Engineer: The target is bacterial L-fucose mutarotase: MRYALALDLVDDAQRIFDYEKAHEKIWPEVRDHLLSHGVTGMEIYRLGTRLFMVIEVDPAVYDAQAMAQASASNPVIVRWETLMWTYQVPTPWTPAGEKWVAMQRIFDLASQA

The starting binder is a 125-residue nanobody: DVQLVESGGGLVQAGGSLRLSCAASGFTVGKYIMYWGRQAPGKGREWVSGIAVFDDWAAYASSVKGRFTISRDNAKNTLYLQMNNLKPEDTALYYCAKAPGGLGMYLAGDGRGYWGQGTQVTVSS

In silico complex, binder last:
């Protein structure tokens, strides 16, 4: 199962560089958290200040609410979140109080019979 | 109701120091990730520092690392930002915030973010 999400970066060359640098080798605890909750693939793309993330999950394991609850009680994941917010900003379309926002899929070639 | 009230801003010469305070009510500051952000004239908001729960681990934007220190006093329900070696580029409205929920690993946020009104910091050259 695959999802597409959007987020922005602060429009600052050093912060963009630092964000990309942090993703060259993420903290092992963040990697383990993702894998243990059924994330089977994740890619993040950048164009200017816009980020695009594709996440793939195993629907038999993945539970977004359980993963969010586990994140909130894991000190190292909370530290990673704290660091990430120094680089990230919500998009203009992100609902108040949210971060990564799901994008609407408007086309799927497989559905074109 | 959640309220965040910043104080301690002002006019300071380049190279100077200020300490900002953020008095919180309606929630316990030690139970949430807390941030200082700023907004310079004509620019968008940006986060400059955050402090984690559990162990008060702190993160800084590279532009302020080594000059700014975030801290909190849970007994006073207050967040602080010590700003040293201030530069004209640090001129901005500074606000504290309770972060919205989520690590971006799930499709929707699970908590509300709250922001104070801010305190002006002006650094003259």
């Amino acid at each position: 199962m695959r999802y597409a999400l959007a987020l922005d970066l602060v429009d600052d060359a050093q912060r963009i560089f630092d964000y990309e640098k942090a993703h060259e080798k993420i903290w092992p605890e963040v990697r383990d958290h993702l894998l243990s909750h059924g994330v089977t693939g994740m890619e993040i793309y950048r164009l200017g200040t816009r980020l695009f993330m594709v996440i793939e999950v195993d629907p038999a394991v993945y539970d977004a609410q359980a993963m969010a609850q586990a994140s909130a009680s894991n000190p190292v994941i909370v530290r990673w979140e704290t660091l990430m917010w120094t680089y990230q900003v919500p998009t203009p379309w992100t609902p108040a109080g949210e971060k990564w926002v799901a994008m609407q899929r408007i086309f799927d070639l497989a559905s074109q019979a | 109701d959640v309220q965040l009230v910043e104080s301690g801003g002002g006019l300071v010469q380049a190279g100077g120091s200020l300490r900002l305070s953020c008095a919180a009510s309606g929630f316990t500051v030690g139970k949430y990730i807390m941030y200082w952000g700023r907004q310079a004239p004509g620019k968008g908001r940006e986060w400059v520092s955050g402090i984690a729960v559990f162990d008060d681990w702190a993160a800084y934007a590279s532009s302020v690392k080594g000059r700014f220190t975030i801290s909190r006093d849970n007994a006073k329900n207050t967040l602080y930002l010590q700003m040293n070696n201030l530069k004209p580029e640090d001129t901005a409205l500074y606000y504290c915030a309770k972060a919205p929920g989520g690590l971006g690993m799930y499709l929707a946020g699970d908590g509300r973010g709250y922001w104070g009104q801010g305190t002006q910091v002006t650094v003259s050259s």

Where does it sit?

Analyst: Nothing here is measured in a lab; structures and outcomes alike are computed predictions. Numbering is sequential along each chain, with no antibody scheme. CDR1 and CDR2 cover the target helix bearing V78, R79, T82 and W85, while CDR3 reaches target A68, E81, W85 and G97. The binder's framework E46 forms a salt bridge with target R15.

Engineer: Would ordering Y35F/F54S give me a better binder than I have now?

Analyst: No, a far worse one is predicted. In CDR1, Y35 hydrogen-bonds to the backbone of target E81 and rests against T82 and W85. In CDR2, F54 covers target S73, P75 and V78. The variant loses a hydroxyl and an aromatic ring, and cannot be placed reliably, so its contacts are unknown.

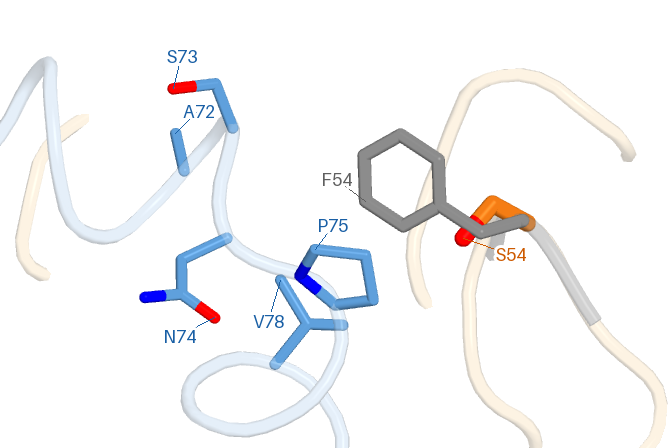
F54S laid onto the earlier design's pose near target S73, P75 and V78, with the old side chain gray, the new one orange and target residues blue. Here and below, any dashes link polar atoms that lie close in one sampled model; the text goes by what most predictions agree on, which may be fewer bonds.

Engineer: How should W57F/P100G rank against the running best?

Analyst: Far below it in predicted binding. CDR2's W57 lies against target W27, R79, T82 and L83, and CDR3's P100 against target W85 and G97. No dependable pose emerges. A smaller ring and a looser loop could each contribute.

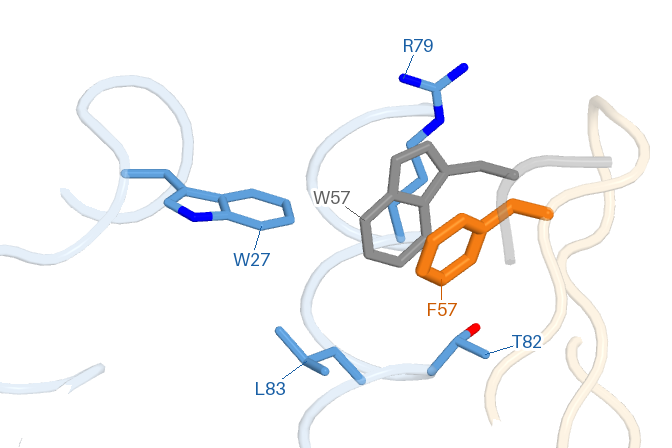
W57F beside target W27, R79, T82 and L83.

Engineer: Is complex formation favoured or disfavoured by D55W/M105I?

Analyst: Strongly disfavoured in the prediction. CDR2's D55 forms a salt bridge with target R79, which tryptophan cannot do. CDR3's M105 only grazes target I55 and Y62. The lost charge is a plausible cause, but the variant's placement is uncertain and isoleucine may share the blame.

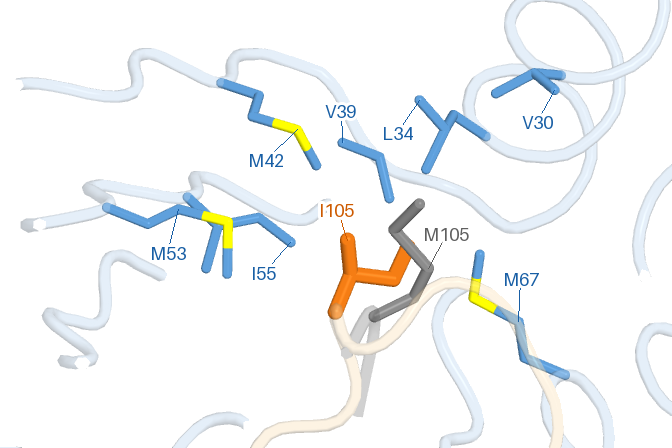
M105I near target M42, M53, I55 and M67.

Engineer: True or false: W57F/M105S makes this a weaker binder.

Analyst: True, it is predicted to weaken. Binder position 57 offers less ring surface to the target helix, and 105 turns small and polar near target I55 and Y62. Without a trustworthy pose, I cannot say which contacts survive.

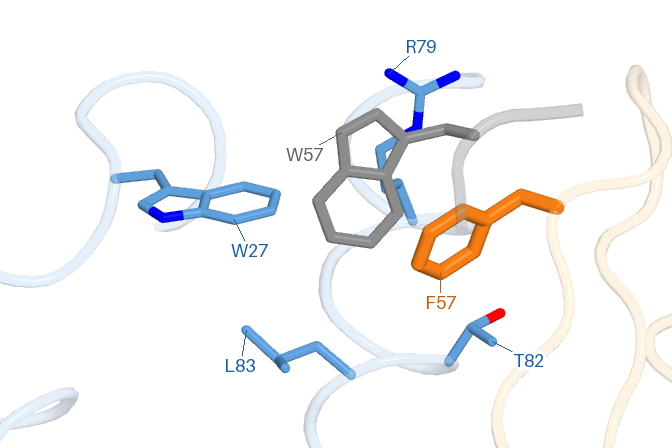
W57F with target W27, R79, T82 and L83.

Engineer: Does F54E/L103W impair binding?

Analyst: Yes, modelled binding is impaired. Glutamate puts a charge where binder F54 covers target P75 and V78, while tryptophan adds bulk where CDR3's L103 meets target E81. Either could be a poor fit, though the new arrangement is unresolved.

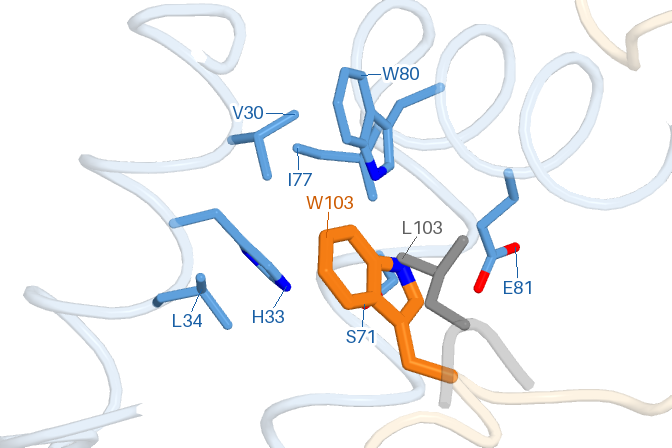
L103W among target H33, L34, I77, W80 and E81.

Engineer: What happens to binding in the W57F/G104L variant?

Analyst: It is expected to go down. CDR3's G104 only brushes target M53 and W100. Leucine adds a hydrophobic side chain there while the binder's ring at 57 shrinks, but no reliable complex shows where either settles.

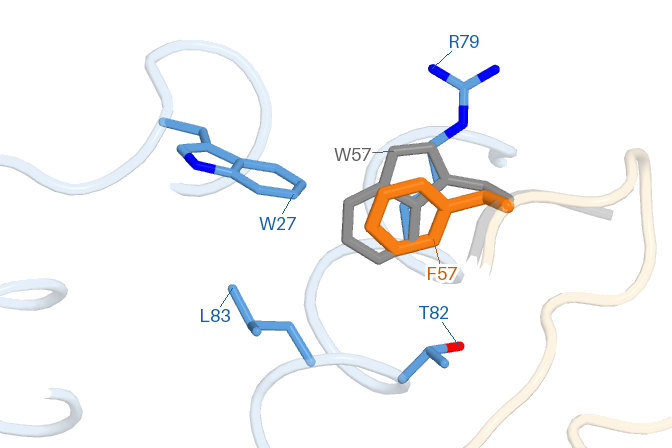
W57F next to target W27, R79, T82 and L83.

Engineer: Would ordering W57F/M105S/Y106V give me a better binder?

Analyst: No, the prediction is far worse, with no settled pose. CDR3's Y106 leans on target A68, and valine has less reach. Since W57F/M105S alone falls less, Y106V seems to add a cost in this background.

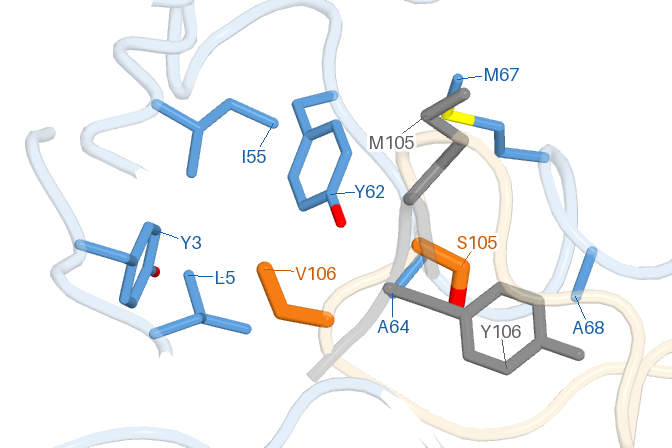
Y106V and M105S near target I55, Y62, A64 and A68.

Engineer: Where does Y106M/G111T rank against the running best?

Analyst: Far below it in computed binding. Methionine replaces the ring resting on target A68, and threonine adds a branched side chain where CDR3's G111 skims target G97. Lost packing or a strained loop might explain it, but the new geometry is uncertain.

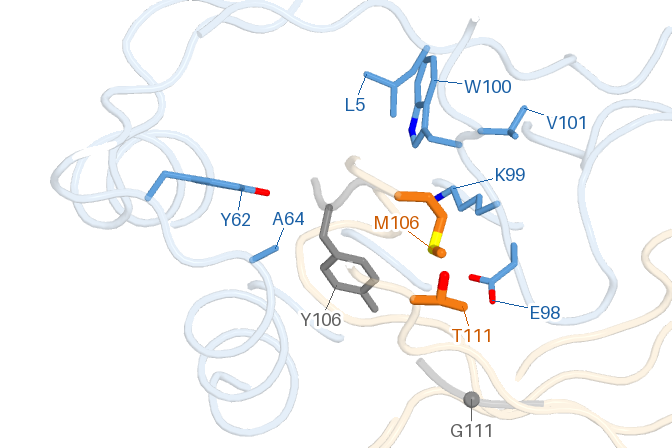
Y106M and G111T near target Y62, A64, E98, K99 and W100.

Engineer: Does F54G/W57F favour or disfavour complex formation?

Analyst: It is predicted to disfavour it heavily. Binder F54 and W57 together cover target P75, V78, R79, T82 and L83. Removing one ring and shrinking the other probably leaves CDR2 too little packing surface, and no credible placement remains.

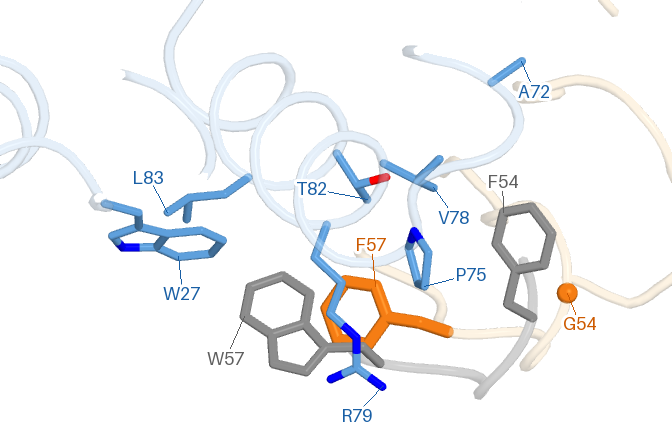
W57F and F54G along target P75, V78, R79, T82 and L83.

Engineer: True or false: V53A/G101Q weakens the binder.

Analyst: False, it is predicted to bind far more strongly and becomes the running best. CDR2's A53 grazes target V78 as valine does. CDR3's Q101 has no steady partner, where glycine brushes target G97, so these contacts do not explain the gain. Elsewhere, binder Y35 and W47 gain hydrogen bonds to the backbones of target T82 and Q88, respectively, and binder P100 reaches target E98. Binder S62 loses its bond to target D18. The pair may let the nanobody seat differently.

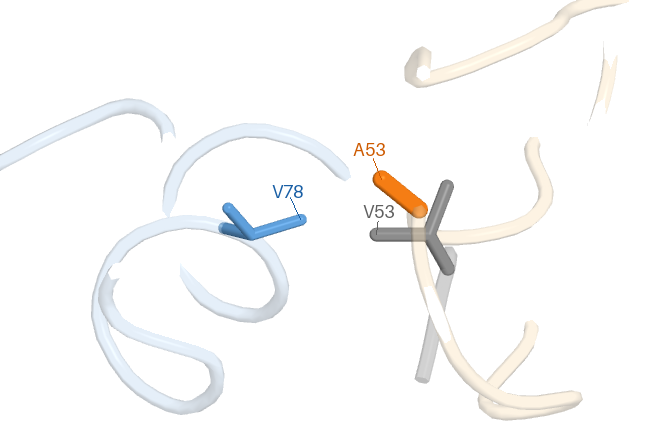
V53A beside target V78.

Engineer: Does adding W57F/G104L/Y106V impair binding?

Analyst: No, it improves predicted binding, and all three are carried forward. Binder F57 keeps target R79 and T82 but gives up W27 and L83. Binder L104 nestles against target M42, M53 and M67, where glycine offers almost no contact. Binder position 106 trades packing on target A64 for E98, plus a backbone hydrogen bond to target Q65. Binder L103 also gains target I77. Filling the methionine-rich pocket plausibly helps, but W57F/G104L loses on the starting design, so context appears to matter.

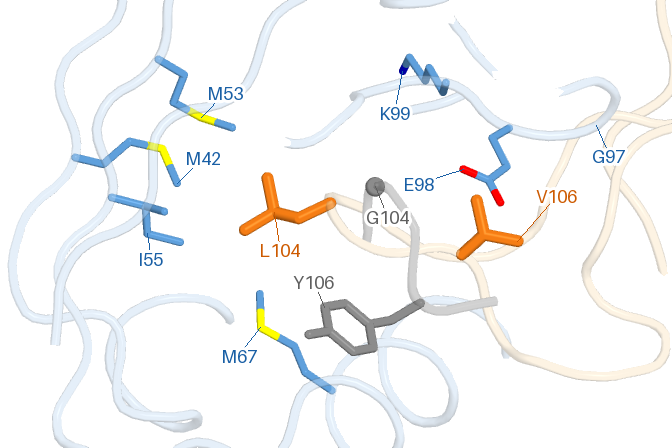
Y106V and G104L with target M42, M53, M67 and E98.

Engineer: What happens to binding with A52V/G102N/G113D?

Analyst: It is expected to drop sharply, and the pose becomes unreliable. CDR2's A52 sits just against target V78, R79 and T82. In CDR3, G102 skims target A68, S71 and E81, and binder G113 makes a backbone-to-backbone hydrogen bond with target G97. Larger side chains may crowd these spots or restrict the loop.

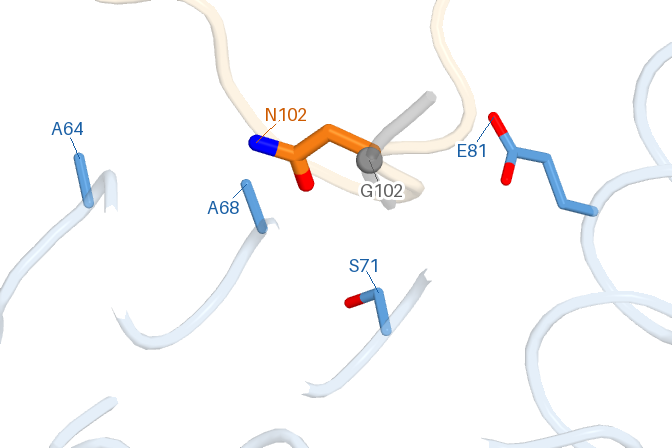
G102N near target A64, A68, S71 and E81.

Engineer: Would ordering L104F/V106Y give me a better binder than I have now?

Analyst: Yes, a better one by prediction, and it becomes the running best. Binder F104 keeps target M53 and M67, leaves M42, and adds I55, Y62 and W100, hydrophobic and aromatic surroundings that suit a phenyl ring. The restored binder Y106 gives up the bond to target Q65, but lies along E98 and K99 and hydrogen-bonds to the W100 backbone. Binder S63 also gains a hydrogen bond to target R15. Neither replacement can take sole credit.

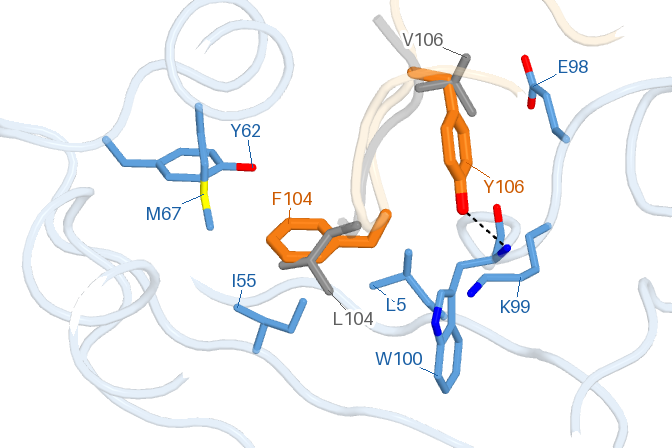
L104F and V106Y among target I55, Y62, M67, E98, K99 and W100.

Engineer: How should A99V/G113I rank against the running best?

Analyst: Far below it in modelled binding. CDR3 position 99 touches target W85 either way, and binder I113 goes from glycine's glancing contact with target G97 to packing on both W85 and G97. However, binder F104 exchanges target Y62 for M42, binder M105 loses target A64, and binder Y106 loses target E98. Bulk at the loop's base may shift the rest of it.

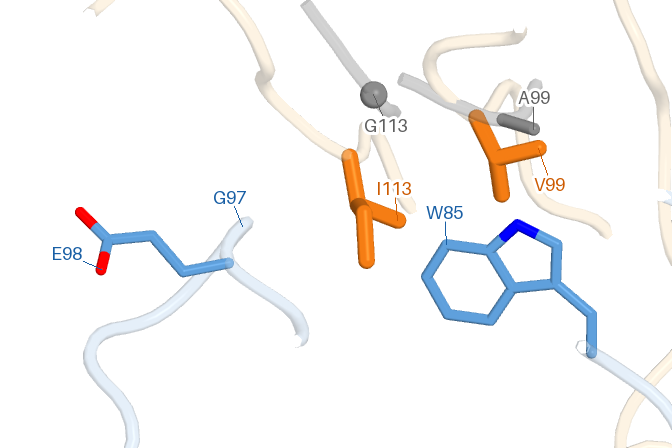
G113I and A99V beside target W85, G97 and E98.

Engineer: Is complex formation favoured or disfavoured by F57S/F104G?

Analyst: Greatly disfavoured, as computed, with no dependable placement. The binder loses the ring against target R79 and T82 and the ring in the pocket around target M53 and W100. Stripping hydrophobic surface from both patches is the likely cost.

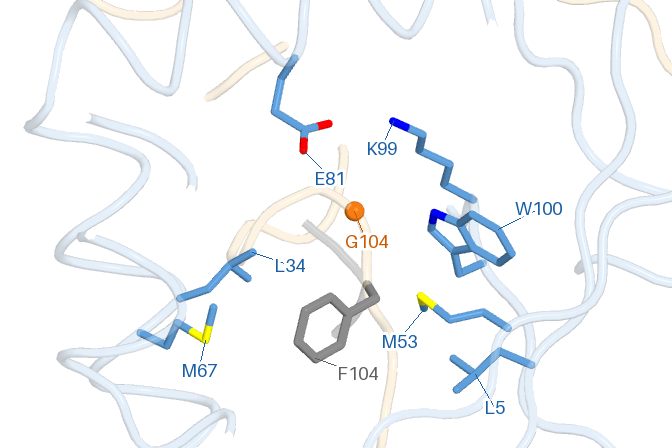
F104G near target L5, M53, M67 and W100.

Engineer: True or false: Y35F/M105H makes a weaker binder.

Analyst: False; predicted binding barely shifts, and the running best stays. Binder F35 still rests on target W85, without tyrosine's hydrogen bonds to W85 and the E81 backbone. Binder H105 meets target A64 as methionine does. The hydroxyl looks dispensable here, which casts suspicion on F54S in the earlier Y35F/F54S variant, although the background differs.

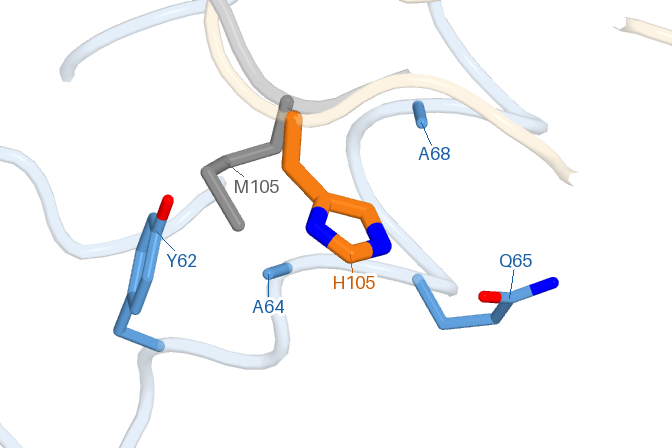
M105H beside target Y62, A64, Q65 and A68.

Engineer: Does A53Q/Q101F impair binding?

Analyst: Yes, severely, according to the prediction. Binder Q53 presses on target V78 more than alanine does and hydrogen-bonds to the A72 backbone. Binder position 101 touches target A72 as either residue. Meanwhile, binder P100 loses target G97 and binder L103 loses target S71. The contacts do not readily explain so large a fall, though crowding is possible.

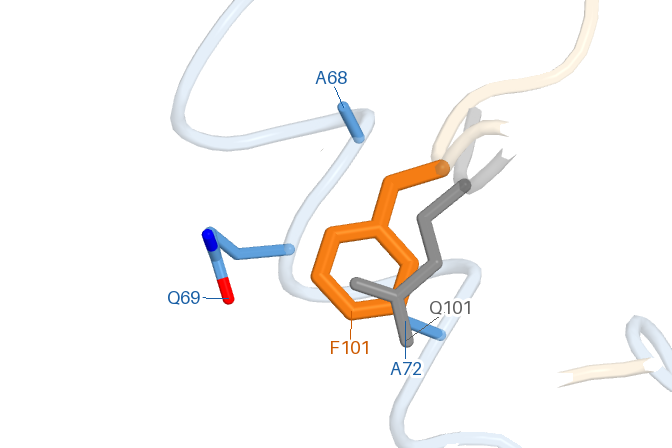
Q101F near target A68, Q69 and A72.

Engineer: What happens to binding in the I33L/F104Y variant?

Analyst: It is predicted to fall steeply, leaving no clear pose. CDR1's I33 fits against target V78, E81 and T82, and leucine branches differently. Tyrosine brings a hydroxyl to the largely nonpolar pocket holding binder F104. Burying it without a partner could be costly, but the two effects are not separated.

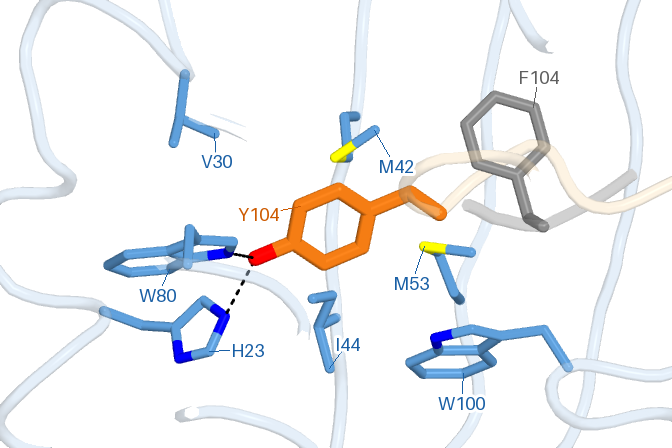
F104Y among target M42, M53, W80 and W100.

Engineer: Would ordering A59F/Y106E give me a better binder?

Analyst: No, a much worse one is expected, and its placement is uncertain. CDR2's A59 sits against target T82 and L83, perhaps leaving no room for a ring. Glutamate at binder 106 removes the aromatic surface along target E98 and K99, and E98 might repel it.

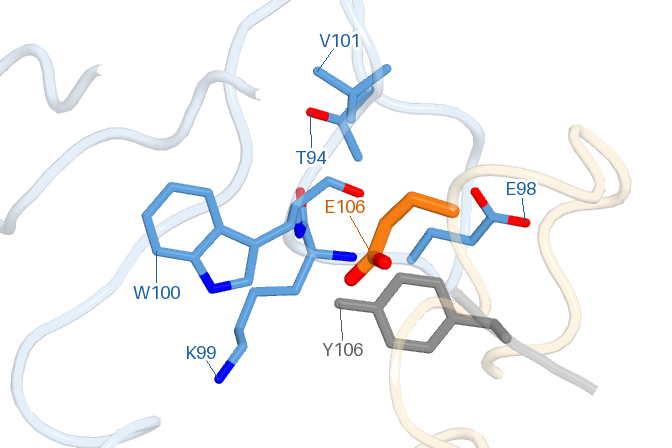
Y106E laid onto the earlier design's pose near target E98, K99 and W100.

Engineer: Which design is best overall?

Analyst: The one carrying V53A/W57F/G101Q/G104F relative to the start. Its predicted binding is far better, and its interface is modelled with confidence. Its sequence is: DVQLVESGGGLVQAGGSLRLSCAASGFTVGKYIMYWGRQAPGKGREWVSGIAAFDDFAAYASSVKGRFTISRDNAKNTLYLQMNNLKPEDTALYYCAKAPQGLFMYLAGDGRGYWGQGTQVTVSS

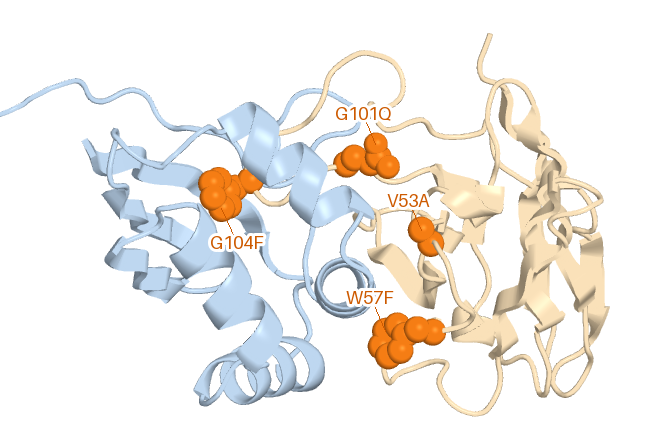
The whole final complex, with the target pale blue, the binder pale orange and side chains that differ from the start as orange spheres.

Engineer: What does this target want from a binder?

Analyst: The predictions favour hydrophobic cover along the target helix from V78 to W85, supplied by binder I33, A59 and P100 and aromatic rings at 35, 47, 54 and 57. Acidic binder residues E46 and D55 pair with target R15 and R79. In CDR3, they favour L103 against target I77 and E81, a nonpolar ring at 104 in the pocket of target M53, I55, Y62, M67 and W100, and tyrosine at 106 along target E98 and K99.

The binder appears to tolerate phenylalanine at 35 and histidine at 105. The predictions argue against enlarging its small residues at 52, 53, 59, 99, 102, 111 and 113, stripping the rings from 54, 57 or 104, adding a hydroxyl at 104, or placing an acid at 54 or 106. Every variant combines replacements, so each single-position preference remains an inference.